Q: The target is a bacterial DUF1871 domain-containing protein: MSSLDEELYRRTDEVLHYLWDPVGVAGIPGARDEYDAYIPQVFSLLKAGAGADEIADYLTEVATQSMGLGHNRERDRQIADLLLEWKAKIFET

The starting binder is an antibody Fv: VH: EVQLVESGGGLVQPGGSLRLSCAASGFTFRLYDMSWVRQAPGKGLEWVSVILVNGNTNYADSVKGRFTISRHNSKNTLYLQMNSLRAEDTAVYYCARDTYAHFVWGQGTTVTVSS VL: DIVMTQSPSFLSASVGDRVTITCRASQGVFFNWLAWYQQKPGKAPKLLIYAAKNRQSGVPSRFSGSGSGTEFTLTISSLQPEDFATYYCQQHYSLPIATFGQGTKLEIK

Folding the sequences together gives this model.
């Protein structure tokens, strides 16, 4: 596992917690681990070359089925696009 | 709810073949890596094989060349083709959704390889 | 391949005891992707701890996980009758390869 993989994982964590944040816990210190369960699968999809639709499908599934929240595809697609931009930036060498 | 239901286990003679199936529901199957894990009677858990979202596969050395993992995403089904079976392949075989940090397990199907 | 070694392999303890099970990896575990499972006879494994320290929803607070790198622990702070089971650690070292410890059987004294 490379330093680039470590950076992608860290950025994925930050995006899910601070920007995706479907529960609304960003800025609450005791809730920093709220989305820890989902970081590995998002990272795996990014590493496997998944597109924005596949990543957004996952985010929508966990928000609705695992967290019991309402559907918000526009948010989930925007987050998927951002994650792919981070991957592209990190690995553009 | 996530459900994984294995089938296709049974009694088979050494050198024989079986095909295991795992029917998945309650999640978007195509988005997850999937694994097989086995447990021989009275023994621990042994990872057998994985198939990734991108279709790439990997196998434990003990089964490489004899077992083939596959998936059919539109049918939400995972398969394990087991050829050239040996007595040491006798085990409960679990289907697992692989999220890298942990597995979600099915209930298992029993394979017995005996004369 | 990474080898996971659990210690002890067998443990006899009384209700109310504090127990600790150790899992050692032959190489560092990436991102602490280490899980602990509980398995009772005839049942599939049940997830207790994921990512080394995170308790799964519905798992009692007496279960905790810690560690990083090559050494990880599962602790049961006050053993209950329903905790007598076999415990496994599991990790991914190199995607997509996953390996398990050999298991720790916890029995009532």
């Amino acid at each position: 596992m490379s330093s680039l993989d470590e950076e992608l994982y860290r950025r994925t964590d930050e995006v899910l917690h601070y920007l995706w944040d479907p529960v609304g816990v960003a800025g609450i210190p005791g809730a920093r681990d709220e989305y820890d369960a989902y970081i590995p699968q998002v990272f795996s999809l990014l590493k496997a070359g998944a597109g924005a639709d596949e990543i957004a499908d996952y985010l929508t599934e966990v928000a609705t089925q695992s967290m019991g929240l309402g559907h918000n595809r526009e948010r989930d697609r925007q987050i998927a696009d951002l994650l792919l931009e981070w991957k592209a930036k990190i690995f553009e060498t | 709810e996530v459900q994984l239901v294995e089938s296709g286990g049974g009694l088979v003679q050494p050198g024989g073949s079986l095909r295991l199936s795992c029917a998945a529901s309650g999640f978007t199957f195509r988005l997850y890596d999937m694994s097989w894990v086995r447990q021989a009677p009275g023994k621990g858990l042994e990872w057998v094989s994985v198939i990734l979202v991108n279709g790439n596969t990997n196998y434990a050395d003990s089964v490489k060349g004899r077992f083939t993992i596959s998936r059919h995403n539109s049918k939400n089904t995972l398969y394990l083709q087991m050829n050239s079976l040996r007595a040491e392949d006798t085990a409960v075989y679990y289907c697992a959704r692989d999220t890298y940090a942990h597995f979600v397990w099915g209930q298992g199907t029993t394979v017995t390889v005996s004369s | 391949d990474i080898v996971m070694t659990q210690s002890p392999s067998f443990l006899s303890a009384s209700v109310g005891d504090r127990v600790t099970i150790t899992c050692r990896a032959s190489q560092g575990v990436f991102f602490n992707w280490l899980a602990w499972y509980q398995q009772k006879p005839g049942k599939a494994p049940k997830l207790l701890i994921y990512a080394a320290k995170n308790r799964q929803s519905g798992v009692p607070s007496r279960f905790s996980g810690s560690g990083s790198g090559t050494e990880f622990t599962l602790t049961i702070s006050s053993l209950q009758p329903e905790d007598f089971a076999t415990y496994y650690c599991q990790q991914h070292y190199s995607l997509p390869i996953a390996t398990f410890g050999q298991g720790t059987k916890l029995e009532i004294k």

Where do they meet?

A: The site is mostly helical, taking in Glu6 and Tyr9, the stretch from Pro40 to Leu45, and an acidic patch where Glu54, Asp57 and Glu61 surround Tyr58. All structures and binding effects here come from computation rather than measurement. Binder residues are marked HC or LC for heavy or light chain, target residues are unmarked, and numbering runs sequentially along each chain.

Q: HC Leu31 rests against Glu54, Asp57 and Tyr58, and its backbone hydrogen-bonds to Gln41. Would HC Leu31Lys be worth keeping?

A: No, predicted binding declines sharply. The mutant has no reliable pose, so its contacts are unknown. Despite the nearby acids, this spot probably needs leucine's nonpolar packing more than a positive charge.

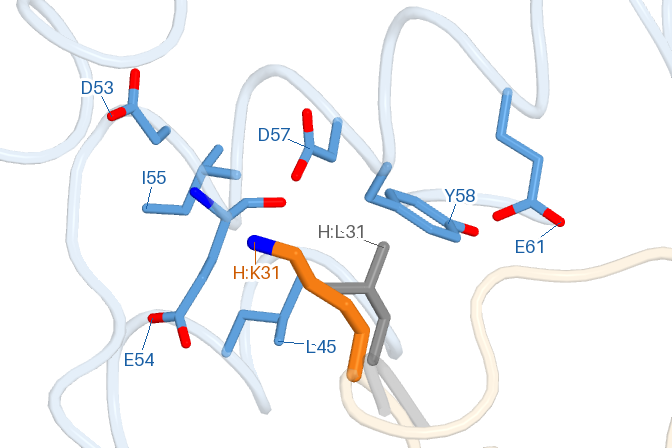
HC Leu31Lys laid onto the earlier pose, with the old side chain gray, the new one orange, and target residues including Glu54, Asp57 and Tyr58 blue. Each close-up shows one of several predicted models, with close polar atoms joined by dashes; the text goes by what most predictions agree on, which may be fewer bonds.

Q: LC Phe31 touches Glu6 and Tyr9. What is the net effect of LC Phe31Asn?

A: Essentially none is predicted, so the working design stays unchanged. Asparagine keeps only the Tyr9 contact. Elsewhere, HC Leu52 and HC Asn54 reach Ala48, while hydrogen bonds to Glu61 and Tyr9 and a contact with Tyr58 disappear. The gains and losses may cancel.

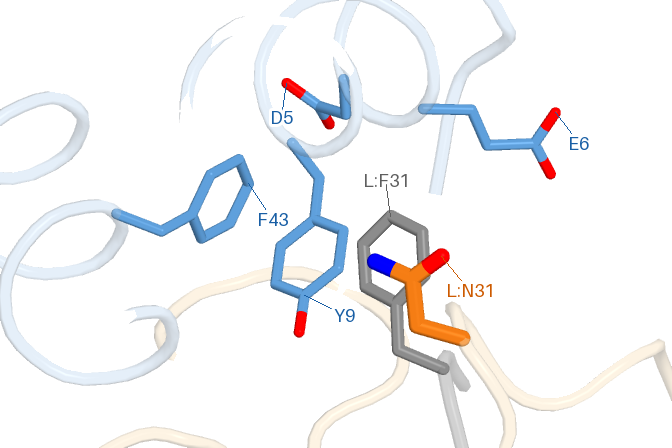
LC Phe31Asn beside Glu6 and Tyr9.

Q: HC Tyr32 lies against Gln41 and Tyr58. With HC Tyr32Phe as the only difference, would binding remain the same?

A: No, it is expected to decrease. Phenylalanine touches the same residues, so the contacts don't explain the loss. The hydroxyl may suit these partly polar surroundings.

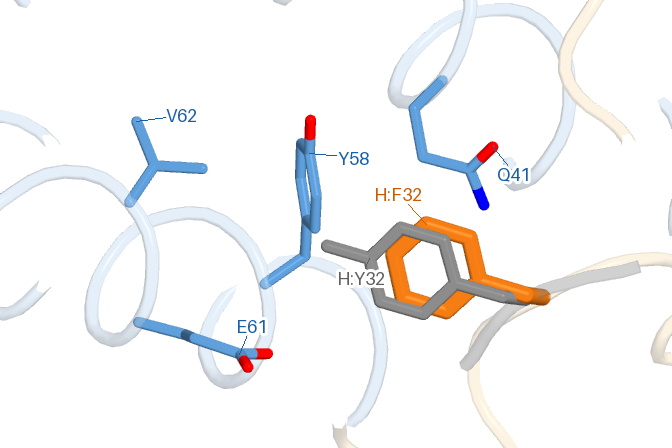
HC Tyr32Phe with Gln41, Tyr58 and Glu61.

Q: HC Asp33 only grazes Ser44. Which way does binding move with HC Asp33Glu?

A: Neither way appreciably, in the predictions, and the edit is left out. The longer side chain hydrogen-bonds to Ser44, and HC Asn54 meets Ala48. The bond perhaps only repays the cost of ordering glutamate and displacing its water.

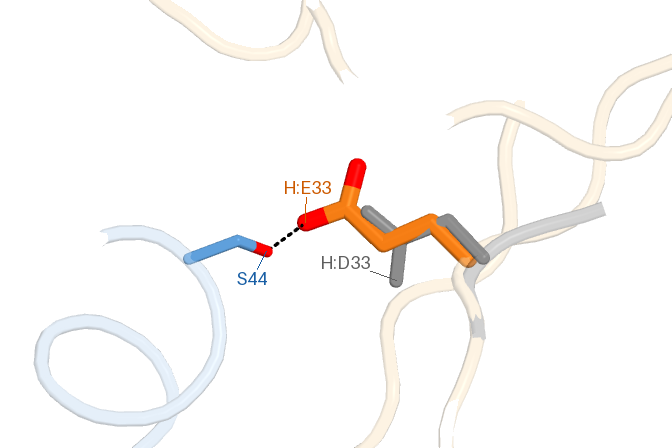
HC Asp33Glu next to Ser44.

Q: Returning to HC Tyr32 and its contacts with Gln41 and Tyr58, is HC Tyr32Asn worth adopting?

A: No, computed binding falls steeply, and no dependable pose emerges. Since phenylalanine costs less, the aromatic ring seems to matter most, with the hydroxyl adding something further.

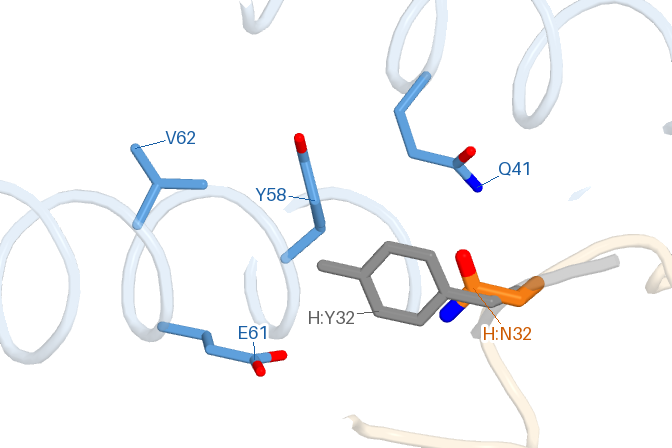
HC Tyr32Asn near Gln41 and Tyr58.

Q: LC Trp33 hydrogen-bonds to Tyr9 and presses against Tyr9, Pro40 and Phe43. What does LC Trp33Gln do overall?

A: It brings a predicted net gain and enters the working design. Glutamine gives up the packing but keeps the Tyr9 bond. Meanwhile, HC Asn54 touches Ala48 and bonds to its backbone, and HC Tyr100 reaches Met1. A slimmer side chain may let other loops settle closer.

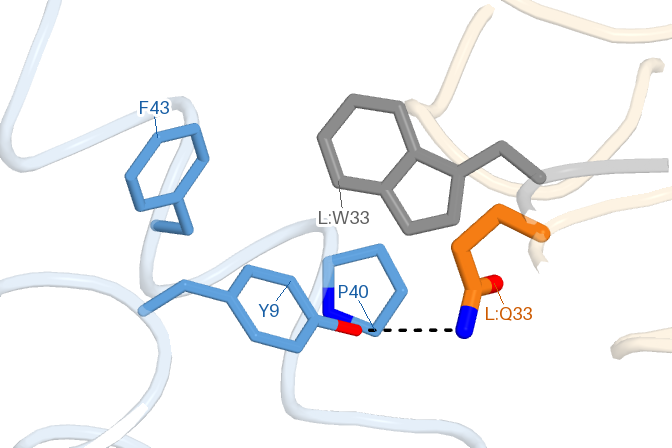
LC Trp33Gln with Tyr9, Pro40 and Phe43.

Q: HC Leu31 still sits against Glu54, Asp57 and Tyr58. Would binding hold steady with HC Leu31Arg?

A: No, a large decrease is predicted, with no trustworthy pose. As with lysine, a long, charged side chain apparently cannot replace leucine's fit.

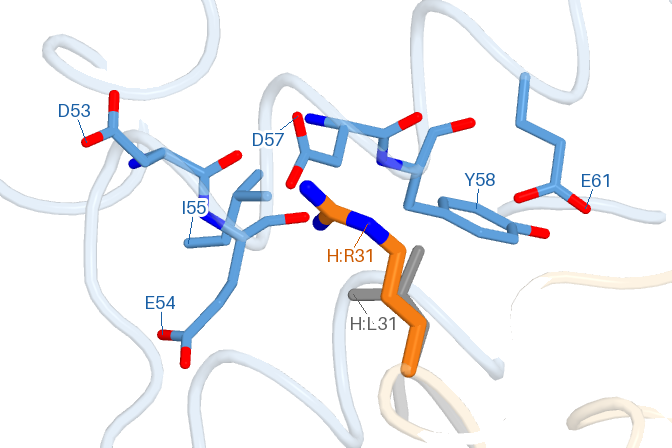
HC Leu31Arg laid onto the earlier pose, near Glu54, Asp57 and Tyr58.

Q: HC Thr28 hydrogen-bonds to Glu61 through both backbone and side chain. In which direction does HC Thr28Phe take binding?

A: Downward, as modelled. The backbone bond survives and the ring leans on Glu61, but the hydroxyl's bond is gone. A nonpolar ring is probably a poorer partner for a carboxylate.

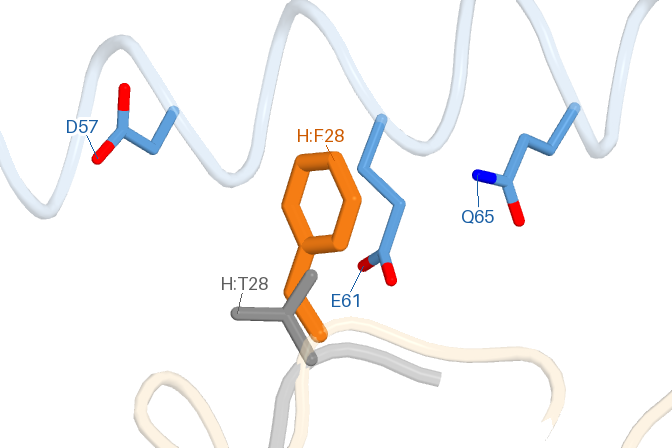
HC Thr28Phe with Asp57, Glu61 and Gln65.

Q: HC Ala101, in the third heavy-chain binding loop, touches Pro40. Would HC Ala101Asp deserve a place?

A: Yes, predicted binding improves, and the edit is carried forward. Aspartate still touches just Pro40, so the local contacts offer no explanation. Farther off, HC Leu52 meets Ala48, while HC Asn54 gains a backbone-to-backbone bond with Ala48 and touches Gly49. HC Thr28 loses its backbone bond to Glu61, and LC Tyr50 leaves Ala37. The benefit may come from this shift in seating.

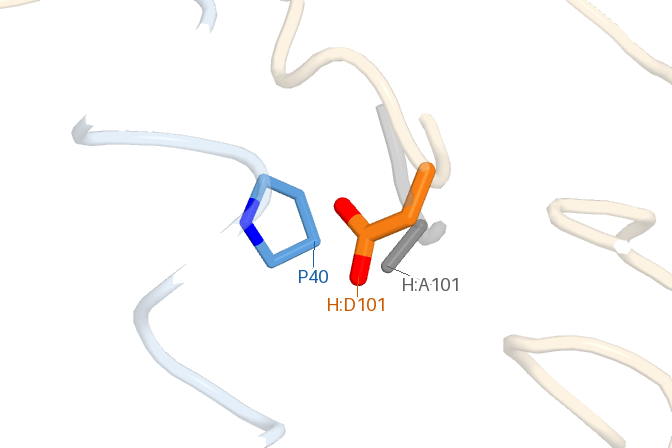
HC Ala101Asp beside Pro40.

Q: HC Val53, in the second heavy-chain loop, rests on Leu45. What is the net result of HC Val53Leu?

A: A large computed loss. Leucine touches both Leu45 and Ala48, but HC Leu52 and HC Asn54 lose the contacts they have just gained. The extra bulk probably props the loop away from the target.

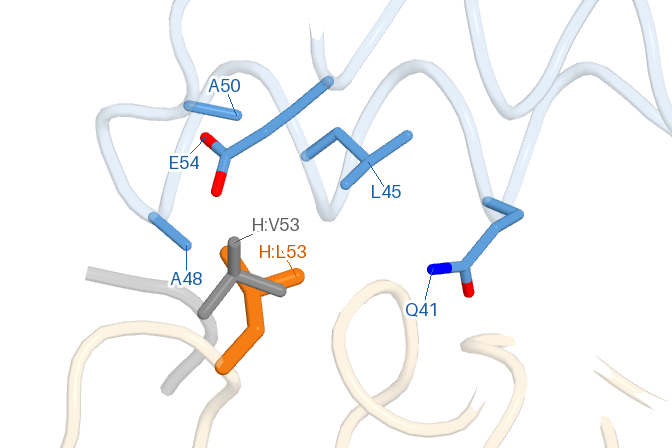
HC Val53Leu among Leu45, Ala48 and Ala50.

Q: Would binding be unchanged if HC Leu31, against Glu54, Asp57 and Tyr58, were shortened by HC Leu31Val?

A: No, it is predicted to drop greatly. Valine retains Glu54, Tyr58 and the backbone bond to Gln41, but misses Asp57. HC Thr28 regains its backbone bond to Glu61, while HC Asn54 loses its backbone-to-backbone bond with Ala48. Together with lysine and arginine, this suggests the position needs leucine's reach and shape as well as its nonpolar character.

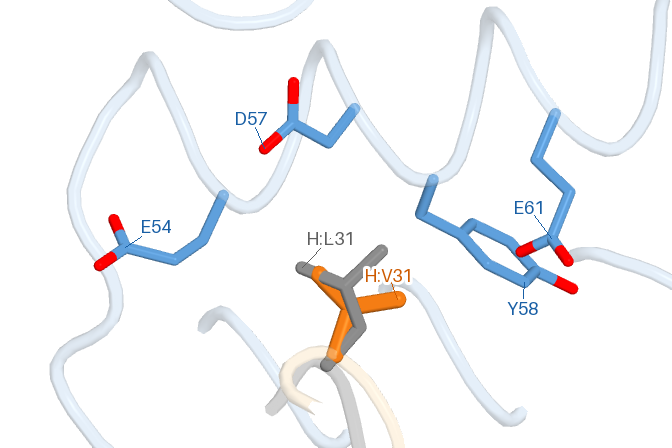
HC Leu31Val with Glu54, Asp57 and Tyr58.

Q: HC Asp98 hardly reaches Gln41. Which way does binding go with HC Asp98Tyr?

A: Steeply downward, by prediction. Tyrosine also just brushes Gln41, leaving the loss unexplained by contacts. Aspartate might support the shape of its own loop.

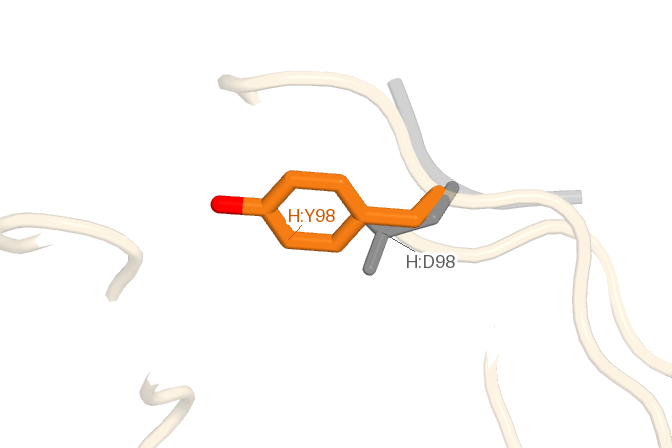
HC Asp98Tyr, with no target residue close enough to be drawn.

Q: HC Tyr100 now lies against Met1, Pro40 and Phe43. Is HC Tyr100Phe worth keeping?

A: Yes, modelled binding improves, and this mutant becomes the working design. Phenylalanine holds those contacts, adds Tyr9 and hydrogen-bonds to Ser44 through its backbone. Without the hydroxyl, the ring likely fits this largely nonpolar patch better.

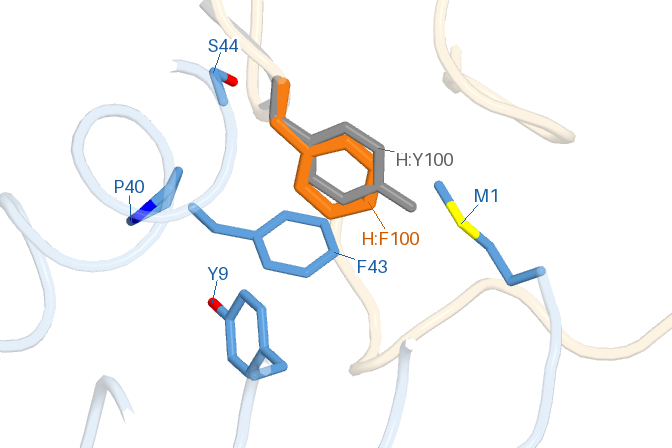
HC Tyr100Phe among Met1, Tyr9, Pro40, Phe43 and Ser44.

Q: LC Gln33 hydrogen-bonds to Tyr9. On balance, what does LC Gln33Met do?

A: It gives a net loss in predicted binding. Methionine touches Pro40 but forfeits the bond. Glutamine may beat both methionine and tryptophan because it offers a hydrogen bond with little bulk.

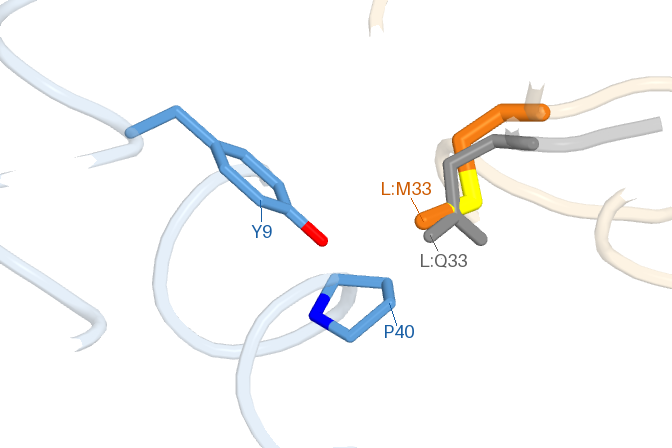
LC Gln33Met near Tyr9 and Pro40.

Q: HC Arg30 forms a salt bridge with Asp57. Would HC Arg30Lys alone leave binding the same?

A: No, a large decrease is expected. Lysine keeps the salt bridge, so the contacts don't account for it. Arginine's broad, flat charged group may engage the carboxylate with better geometry.

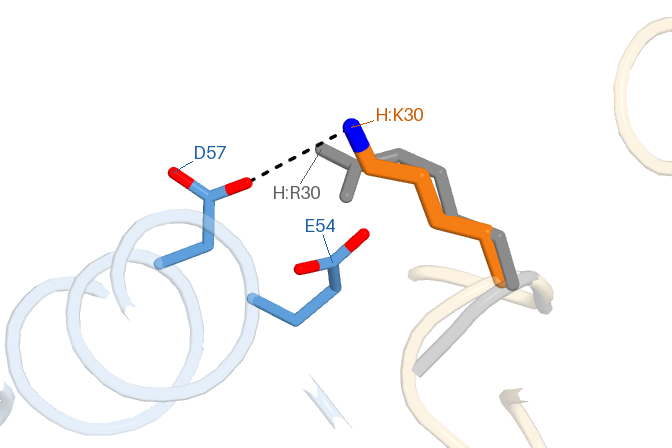
HC Arg30Lys beside Glu54 and Asp57.

Q: Which design comes out best overall?

A: The one carrying LC Trp33Gln/HC Ala101Asp/HC Tyr100Phe, which has a confidently modelled interface and is predicted to bind far better than the start: VH: EVQLVESGGGLVQPGGSLRLSCAASGFTFRLYDMSWVRQAPGKGLEWVSVILVNGNTNYADSVKGRFTISRHNSKNTLYLQMNSLRAEDTAVYYCARDTFDHFVWGQGTTVTVSS VL: DIVMTQSPSFLSASVGDRVTITCRASQGVFFNQLAWYQQKPGKAPKLLIYAAKNRQSGVPSRFSGSGSGTEFTLTISSLQPEDFATYYCQQHYSLPIATFGQGTKLEIK

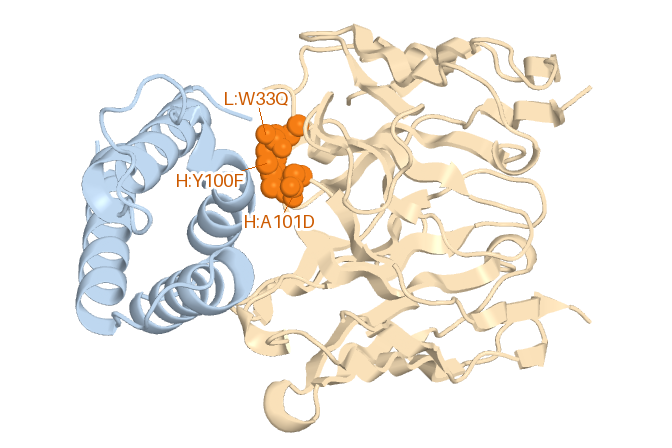
The whole final complex, with the target pale blue, the binder pale orange and the side chains that differ from the start as orange spheres.

Q: What does this target want from a binder?

A: Around the acidic patch, the predictions favor a hydrogen-bonding HC Thr28 for Glu61, HC Arg30 for Asp57, a nonpolar HC Leu31 against Tyr58, and HC Tyr32 with both ring and hydroxyl near Gln41. They favor a compact HC Val53 on Leu45, which seems to let its loop reach Ala48. Around Tyr9, Pro40 and Phe43, they prefer the plain ring of HC Phe100, the slim hydrogen-bonding LC Gln33, and HC Asp101 over alanine.

They argue against positive charge or a shorter side chain at HC position 31, extra bulk at HC positions 53 and 98, and trading the hydrogen bonds to Glu61 or Tyr9 for nonpolar contact. Even swaps that look conservative, such as lysine for HC Arg30, can be costly in predicted binding.